The target was an ABC transporter ATP-binding protein from Bacteroidota.

Target sequence: MSSYVRLNFIRALMHDPDILFLDEPTSGLDPVNARILKDIILDQKAKGKTIFITTHNMHDADELCDRISFIVDGELMITETPKKLKLKHGKPKVRVEYSENGRAAKVEEFPIANLGKDSRFLEIVKNCEVISIHSQEASLDEVFIKITGKNLV

Starting minibinder sequence: RDYYILPMNPGAMVEAARAAKELVEEGIINPVVIIIPGSPEDIPEVTEEELFEELDELAELVLRKRRQ

A model of the two together, with the target as the first chain:
């Protein structure tokens, strides 16, 4: 199935269309074929083609698209760049890896907002062996759920 | 046709095309635009004829805007 979709896409590109409508282009593809297809899409984008993609894969949307529109029940909810969506609607997190009394490492996540007032975070930093602290950008999955109130399929 | 389509769900593509017309009217035709539908059960069934009608309209609008 996945090879069939990729083959048809490649054949169509031989006609050099100005506009591409791609409905779930990576759905059902293994990671290798998905990477190949995404690279082809990026090449077409670099050539100035107009490309409209539908997808439930937010990592693909983040990689491929300059602007993302969320549509629910036929309604356009928002259209913005992936970066602005994450900044305006995301809740960035801090991921802490730590050890307690020489035990196996544990991982906990905390909202970055008001981090200095989070008693559990402060307790870990004060009383445990902190192995690493990393900030994490909000995912588009989280943003989609926040804006639409629906879970991704 | 001056476009290629890879349809998996015609209803999703029709919803995407309708939303994309709004974006194109605002001048958003380059770079890539993505439209992410909700769950498959929320997507109405459409005929193939309805799909191509919507896509033809969108394509005509895109080509007109590219000339401007």
């Amino acid at each position: 199935m996945s090879s069939y979709v990729r083959l048809n896409f490649i054949r169509a590109l031989m006609h050099d269309p100005d506009i591409l409508f791609l409905d779930e282009p990576t759905s059902g593809l293994d990671p290798v074929n998905a990477r190949i297809l995404k690279d082809i899409i990026l090449d077409q984008k670099a050539k100035g083609k107009t490309i409209f993609i539908t997808t439930h894969n937010m990592h693909d949307a983040d990689e491929l698209c300059d602007r993302i529109s969320f549509i629910v029940d036929g309604e356009l909810m928002i259209t913005e760049t992936p970066k602005k969506l994450k900044l305006k609607h995301g809740k960035p997190k801090v991921r802490v890896e730590y050890s307690e009394n020489g035990r196996a490492a544990k991982v906990e996540e905390f909202p970055i907002a008001n981090l200095g007032k989070d008693s559990r975070f402060l307790e870990i930093v004060k009383n445990c062996e902190v192995i690493s602290i990393h900030s994490q950008e909000a995912s588009l999955d989280e943003v989609f759920i926040k804006i639409t109130g629906k879970n991704l399929v | 046709r001056d476009y290629y389509i890879l349809p998996m769900n015609p209803g999703a593509m029709v919803e995407a095309a309708r939303a994309a017309k709004e974006l194109v009217e605002e001048g958003i035709i380059n770079p890539v635009v993505i439209i992410i539908p909700g769950s498959p059960e929320d997507i109405p069934e459409v005929t193939e004829e309805e799909l191509f009608e919507e896509l033809d309209e969108l394509a005509e609008l895109v080509l007109r805007k590219r000339r401007q």

All structures and binding effects described here were predicted by computation, not measured.

The first mutant, L6M, left predicted binding essentially unchanged from the starting design, which remained the reference. In the binder's first strand, Leu6 lay against target Val5, Leu22 and Pro25. Methionine exchanged Val5 for Phe9 and lost a backbone hydrogen bond to target Asp23, but this nonpolar patch apparently accepted either side chain.

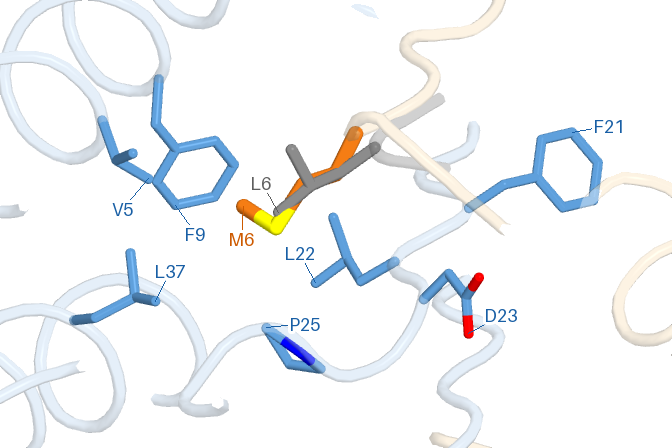
L6M near target Val5, Phe9, Leu22 and Pro25, with the old side chain gray, the new one orange and target residues blue. Here and below, any dashes link polar atoms that lie close in one sampled model; the text counts only contacts that most of the models share.

Predicted binding was also unchanged by V32F with P40I. Binder position 32, in the second strand, only grazed the target as either valine or phenylalanine, and loop position 40 made no lasting contact in either form.

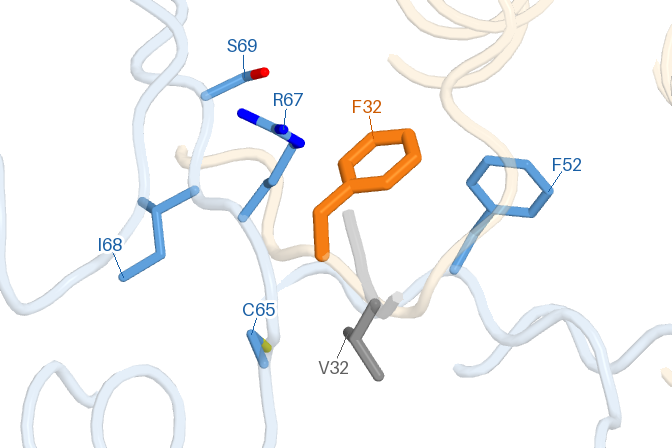
V32F near target Cys65 and Arg67, with the old binder laid onto the new pose.

Combining Y4K and V62S greatly reduced predicted binding. Binder Tyr4, in the first strand, had nestled among target Phe9, Ala12, Pro17, Leu20 and Leu22, while Val62, in the second helix, covered target Ile19, Thr50 and Phe52. The mutant could not be placed reliably on the target. Charged or small polar side chains probably suited these largely hydrophobic surfaces poorly, although the two effects were not separated.

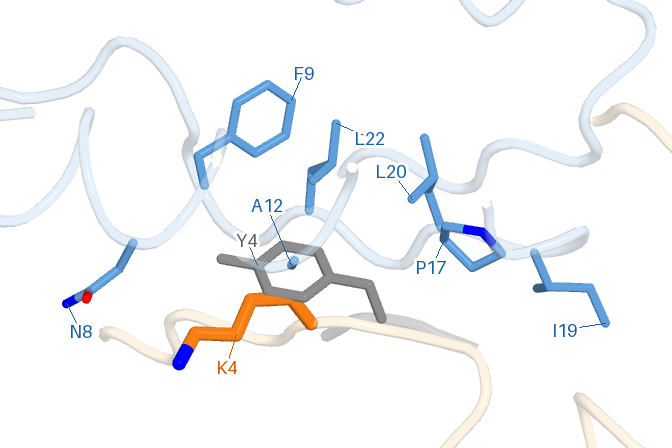
Y4K with target Phe9, Ala12, Leu20 and Leu22.

P31T improved predicted binding and gave a new reference. Binder Pro31 had touched target Lys45 and Asp66. Threonine contacted target Lys45, Ile51 and Cys65 and formed backbone hydrogen bonds with Asp66 and Arg67. Proline lacks an amide hydrogen and restricts the backbone, so its replacement plausibly let the second strand pair more fully with the target.

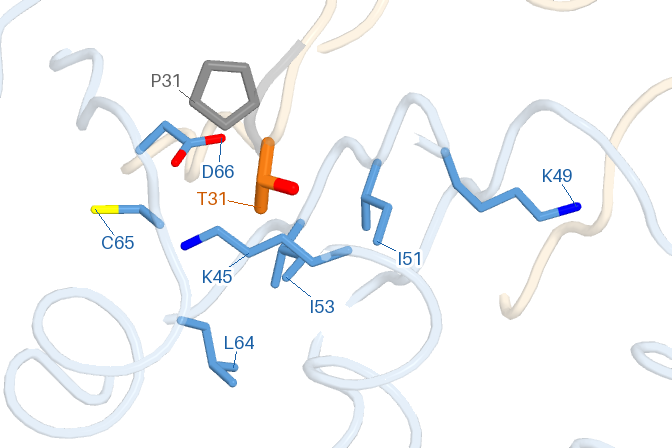
P31T near target Lys45, Ile51 and Asp66, with the old binder laid onto the new pose.

With M8R and A12R added, predicted binding improved, and both were carried forward. Binder Met8, in a loop, had contacted only target Asp23, whereas arginine hydrogen-bonded to the backbone of Asp23, Glu24, Pro25 and Ser27. In the binder's first helix, Ala12 had made no steady contact, but Arg12 formed a salt bridge with target Asp23. Positive charge appeared to suit this acidic loop, though the pair did not reveal which arginine mattered.

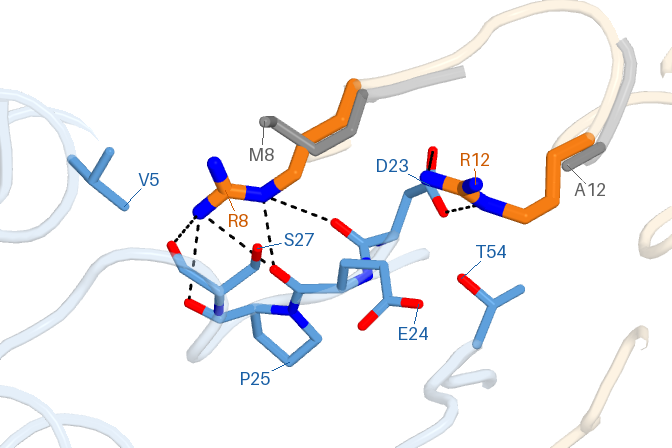
M8R and A12R beside target Asp23, Glu24, Pro25 and Ser27.

The N30D and P37D mutant showed no appreciable change in predicted binding and was set aside. Binder Asn30, in a loop, had rested against target Asp66; aspartate added a salt bridge to Arg67 and a backbone bond to Ile51, but put like charges together. At binder loop position 37, aspartate gave up proline's contact with target Val72 while gaining a salt bridge to Lys150 and backbone bonds to Ile71 and Asp73. Gains and costs may have balanced.

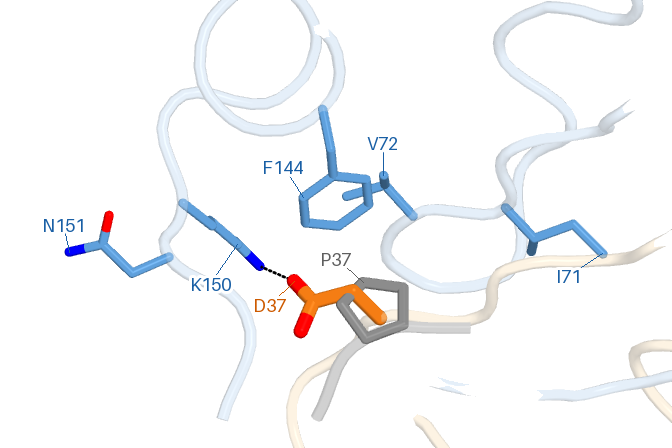
P37D near target Val72, Phe144 and Lys150.

N30D alone likewise left predicted binding unchanged, and the reference stood. Binder Asp30 again bonded to target Ile51 and Arg67, with repulsion from target Asp66 possibly cancelling the benefit.

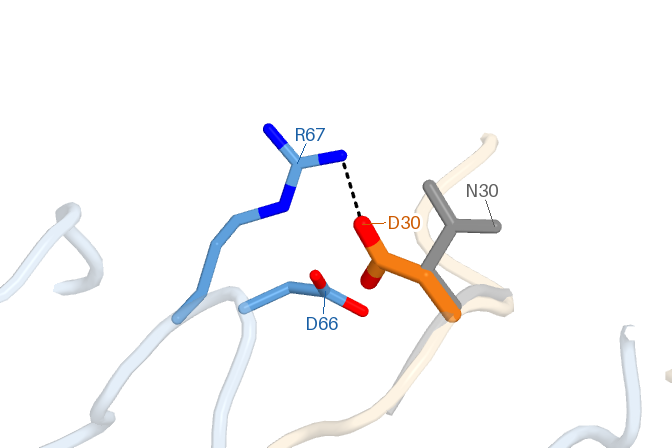
N30D beside target Asp66 and Arg67.

Predicted binding was reduced when I5P accompanied P37D. Binder Ile5 had only brushed target Phe21. Proline touched target Leu22, but the preceding strand loosened: binder Tyr3 lost target Ile19, and binder Tyr4 lost its backbone bond to Ile19 and its contact with Leu20. Binder Asp37 paired with target Lys150 but lay near the like charge of Asp73. Since P37D had been tolerated alongside N30D, distortion of the first strand by proline was the likelier cause.

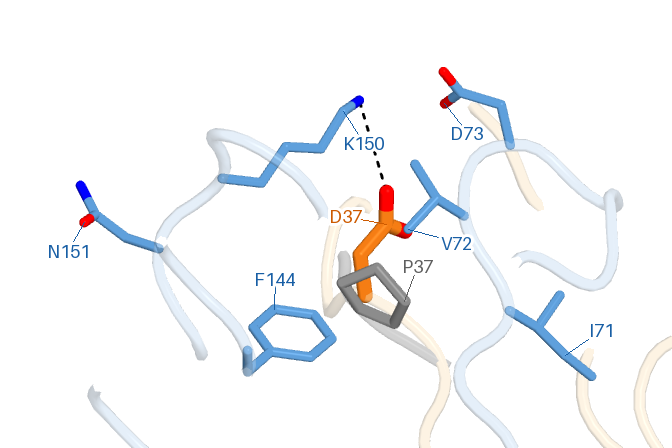
P37D with target Val72, Asp73 and Lys150.

R8Q had no clear effect on predicted binding and was not kept. Glutamine retained contact with target Asp23, including the hydrogen bond from the binder's backbone, but lost arginine's bonds to the backbone of the target loop. Those bonds therefore seemed dispensable, hinting that binder Arg12 had contributed more to the earlier gain.

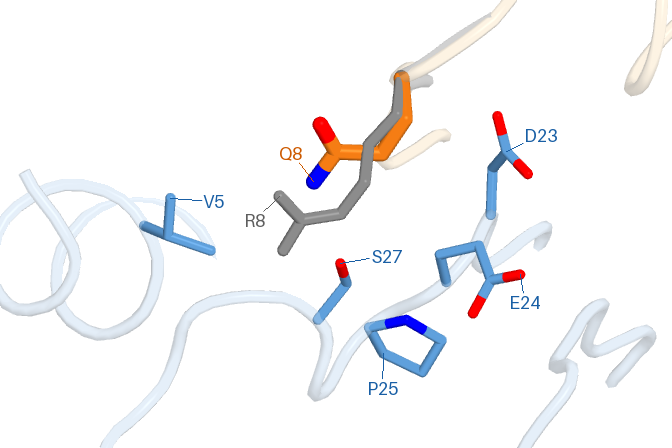
R8Q near target Asp23, Glu24, Pro25 and Ser27.

Together, Y4R and V33T reduced predicted binding. Binder Arg4 preserved the strand pairing and reached target His15, but lost tyrosine's contacts with target Phe9, Leu20 and Leu22. In the binder's second strand, Thr33 kept its backbone bonds but lost valine's contact with target Ile53. Both mutations brought polar groups to hydrophobic sites, and either could have been responsible.

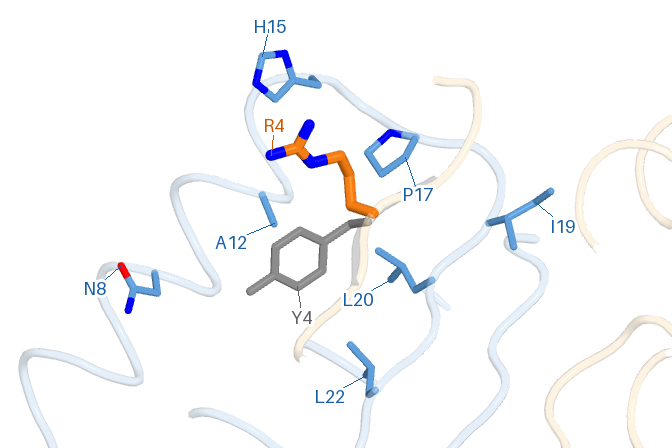
Y4R with target Ala12, His15, Pro17 and Leu20.

For P7V, predicted binding was unchanged. Proline and valine alike made only marginal contact with target Asp23 from this binder loop, and the reference kept proline.

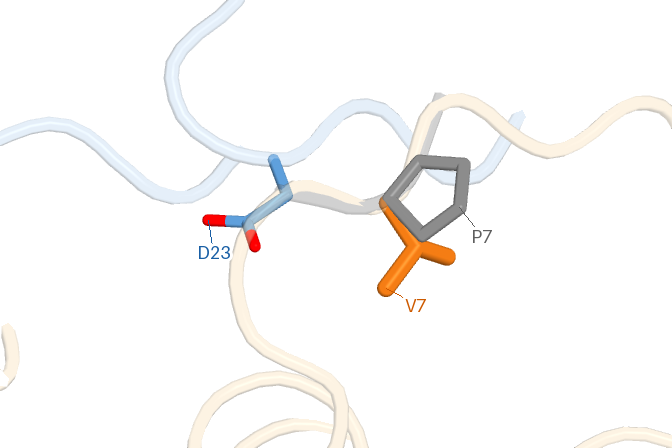
P7V beside target Asp23.

The mutant carrying R12N and V32F had reduced predicted binding. Binder Asn12 lost the salt bridge to target Asp23. Binder Phe32 reached target Ile41, Lys45 and Leu64, among others, but its backbone paired with Asp66 and Arg67 where valine's had paired with Ile51 and Ile53. Neighboring binder Thr31 lost contact with target Lys45 and Ile51. The missing charge or the shifted strand could explain the decline; V32F had been tolerated before, but in a different reference.

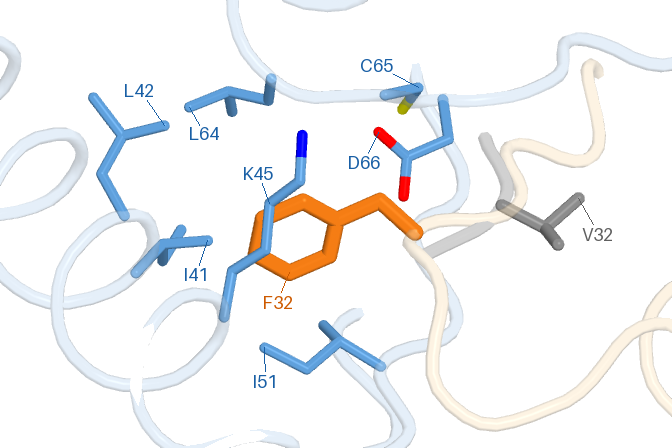
V32F among target Ile41, Lys45, Ile51 and Leu64.

Pairing N30D with V33A improved predicted binding, and this mutant became the reference. Binder Asp30 repeated its bonds to target Ile51 and Arg67. Binder Ala33 kept valine's backbone bonds and its contacts with target Ala61 and Cys65, while trading Ile53 for Ile68. Because N30D alone had been neutral, V33A made the difference, at least in its presence. A smaller side chain may have let the strand settle better, although the contacts did not clearly explain the gain.

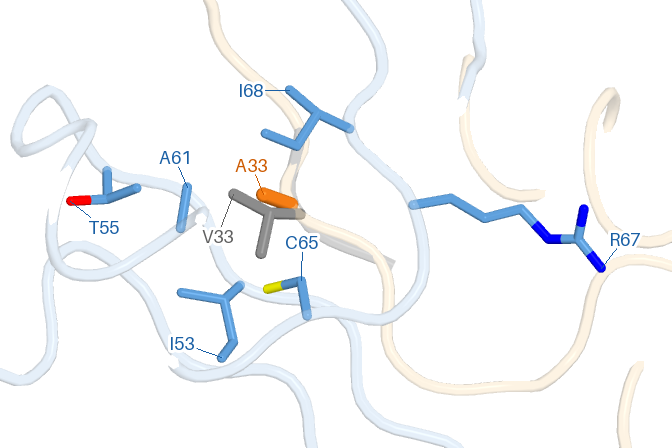
V33A among target Ile53, Ala61, Cys65 and Ile68.

A16K with P37A sharply reduced predicted binding. In the binder's first helix, Ala16 had sat against target Phe21. Lysine extended to target Thr54 and formed a salt bridge with Asp23, while binder Arg12 lost its own. Binder Ala37 maintained contact with target Phe144 and Lys150 and added backbone bonds. As position 37 had accepted a substitution earlier, crowding and charge competition from lysine seemed the more probable cause, but A16K was not tested alone.

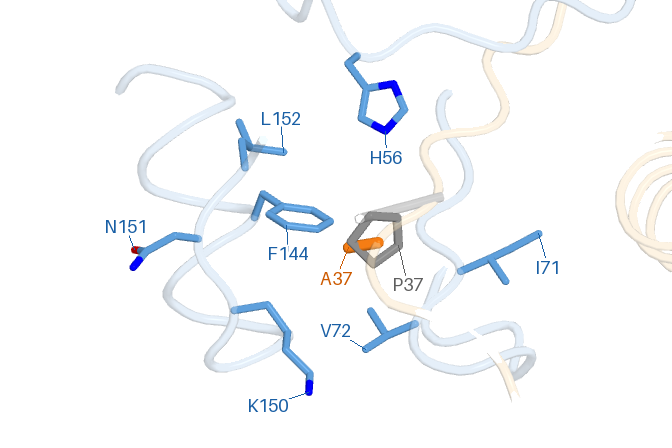
P37A near target Ile71, Phe144 and Lys150.

Predicted binding was reduced in the I35L and R66N mutant. Binder Leu35 reproduced isoleucine's second-strand contacts with target Thr55, Met58, Ile68, Phe70 and Phe144. In the binder's second helix, Arg66 had formed a salt bridge with target Asp18 and hydrogen bonds with Gly48 and Thr50. The shorter, neutral asparagine lost them all, which offered the readier explanation without excluding an effect of leucine's shape.

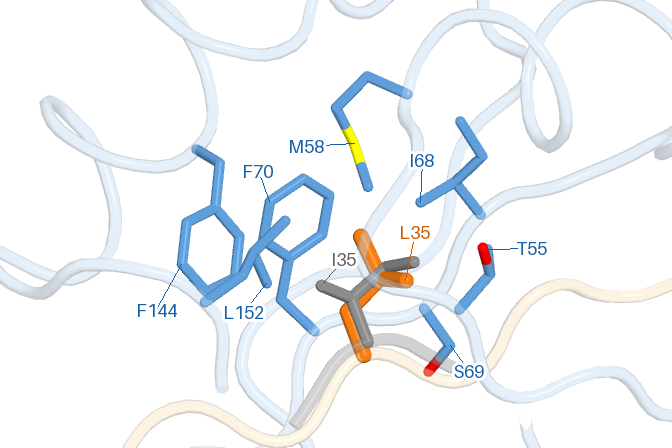
I35L among target Met58, Ile68, Phe70 and Phe144.

R8K combined with I34Y left predicted binding about the same, and neither was adopted. Binder Lys8 still hydrogen-bonded to the backbone of target Glu24 and Ser27. In the binder's second strand, Tyr34 kept isoleucine's contacts with target Phe52 and Ile71, adding Ser69 and a backbone bond to Thr55. Losses elsewhere, including the contacts of binder Ala16 and Ala17 with target Phe21, may have offset these additions.

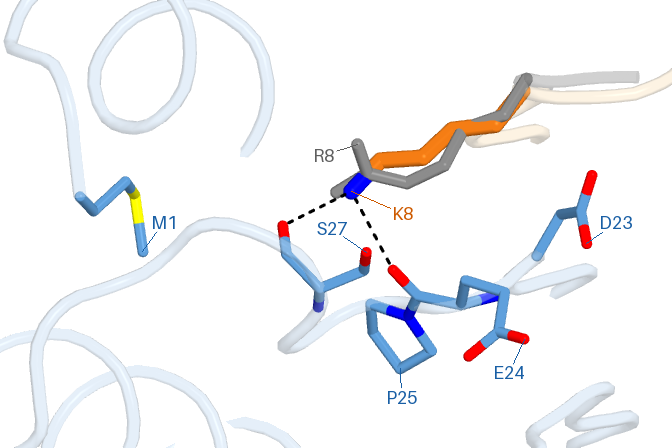
R8K near target Asp23, Glu24 and Ser27.

The best design carried M8R, A12R, N30D, P31T and V33A. Its predicted binding was greatly improved over the start, and its interface was modelled with confidence.

Final sequence: RDYYILPRNPGRMVEAARAAKELVEEGIIDTVAIIIPGSPEDIPEVTEEELFEELDELAELVLRKRRQ

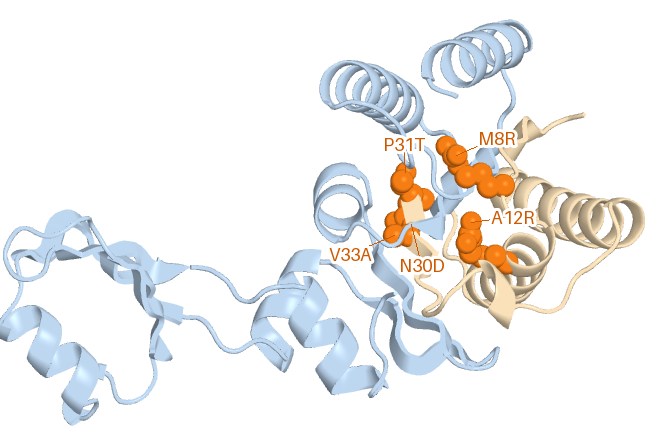
The final complex, with the target pale blue, the binder pale orange and side chains that differ from the start as orange spheres.

Overall, the predictions favored a binder that paired two strands with the target's backbone and covered the adjacent hydrophobic surfaces. In the first strand, this meant tyrosine at position 4 and leucine or methionine at 6. In the second, it meant threonine over proline at 31, a small alanine at 33 (tested only with Asp30), and large, mostly nonpolar residues at 34 and 35. The helices covered target Ile19, Phe21 and Phe52 with nonpolar side chains, including binder Ala16 and Val62, while binder Arg12 and Arg66 reached target Asp23 and Asp18, respectively. Binder positions 7, 8 and 40 tolerated substitution.

The predictions disfavored proline within the strands and, on the evidence of double mutants only, positive charge at 4 or 16, polar replacements at 33 or 62, and loss of the arginines at 12 and 66. Extra hydrogen bonds or salt bridges alone did not reliably improve predicted binding.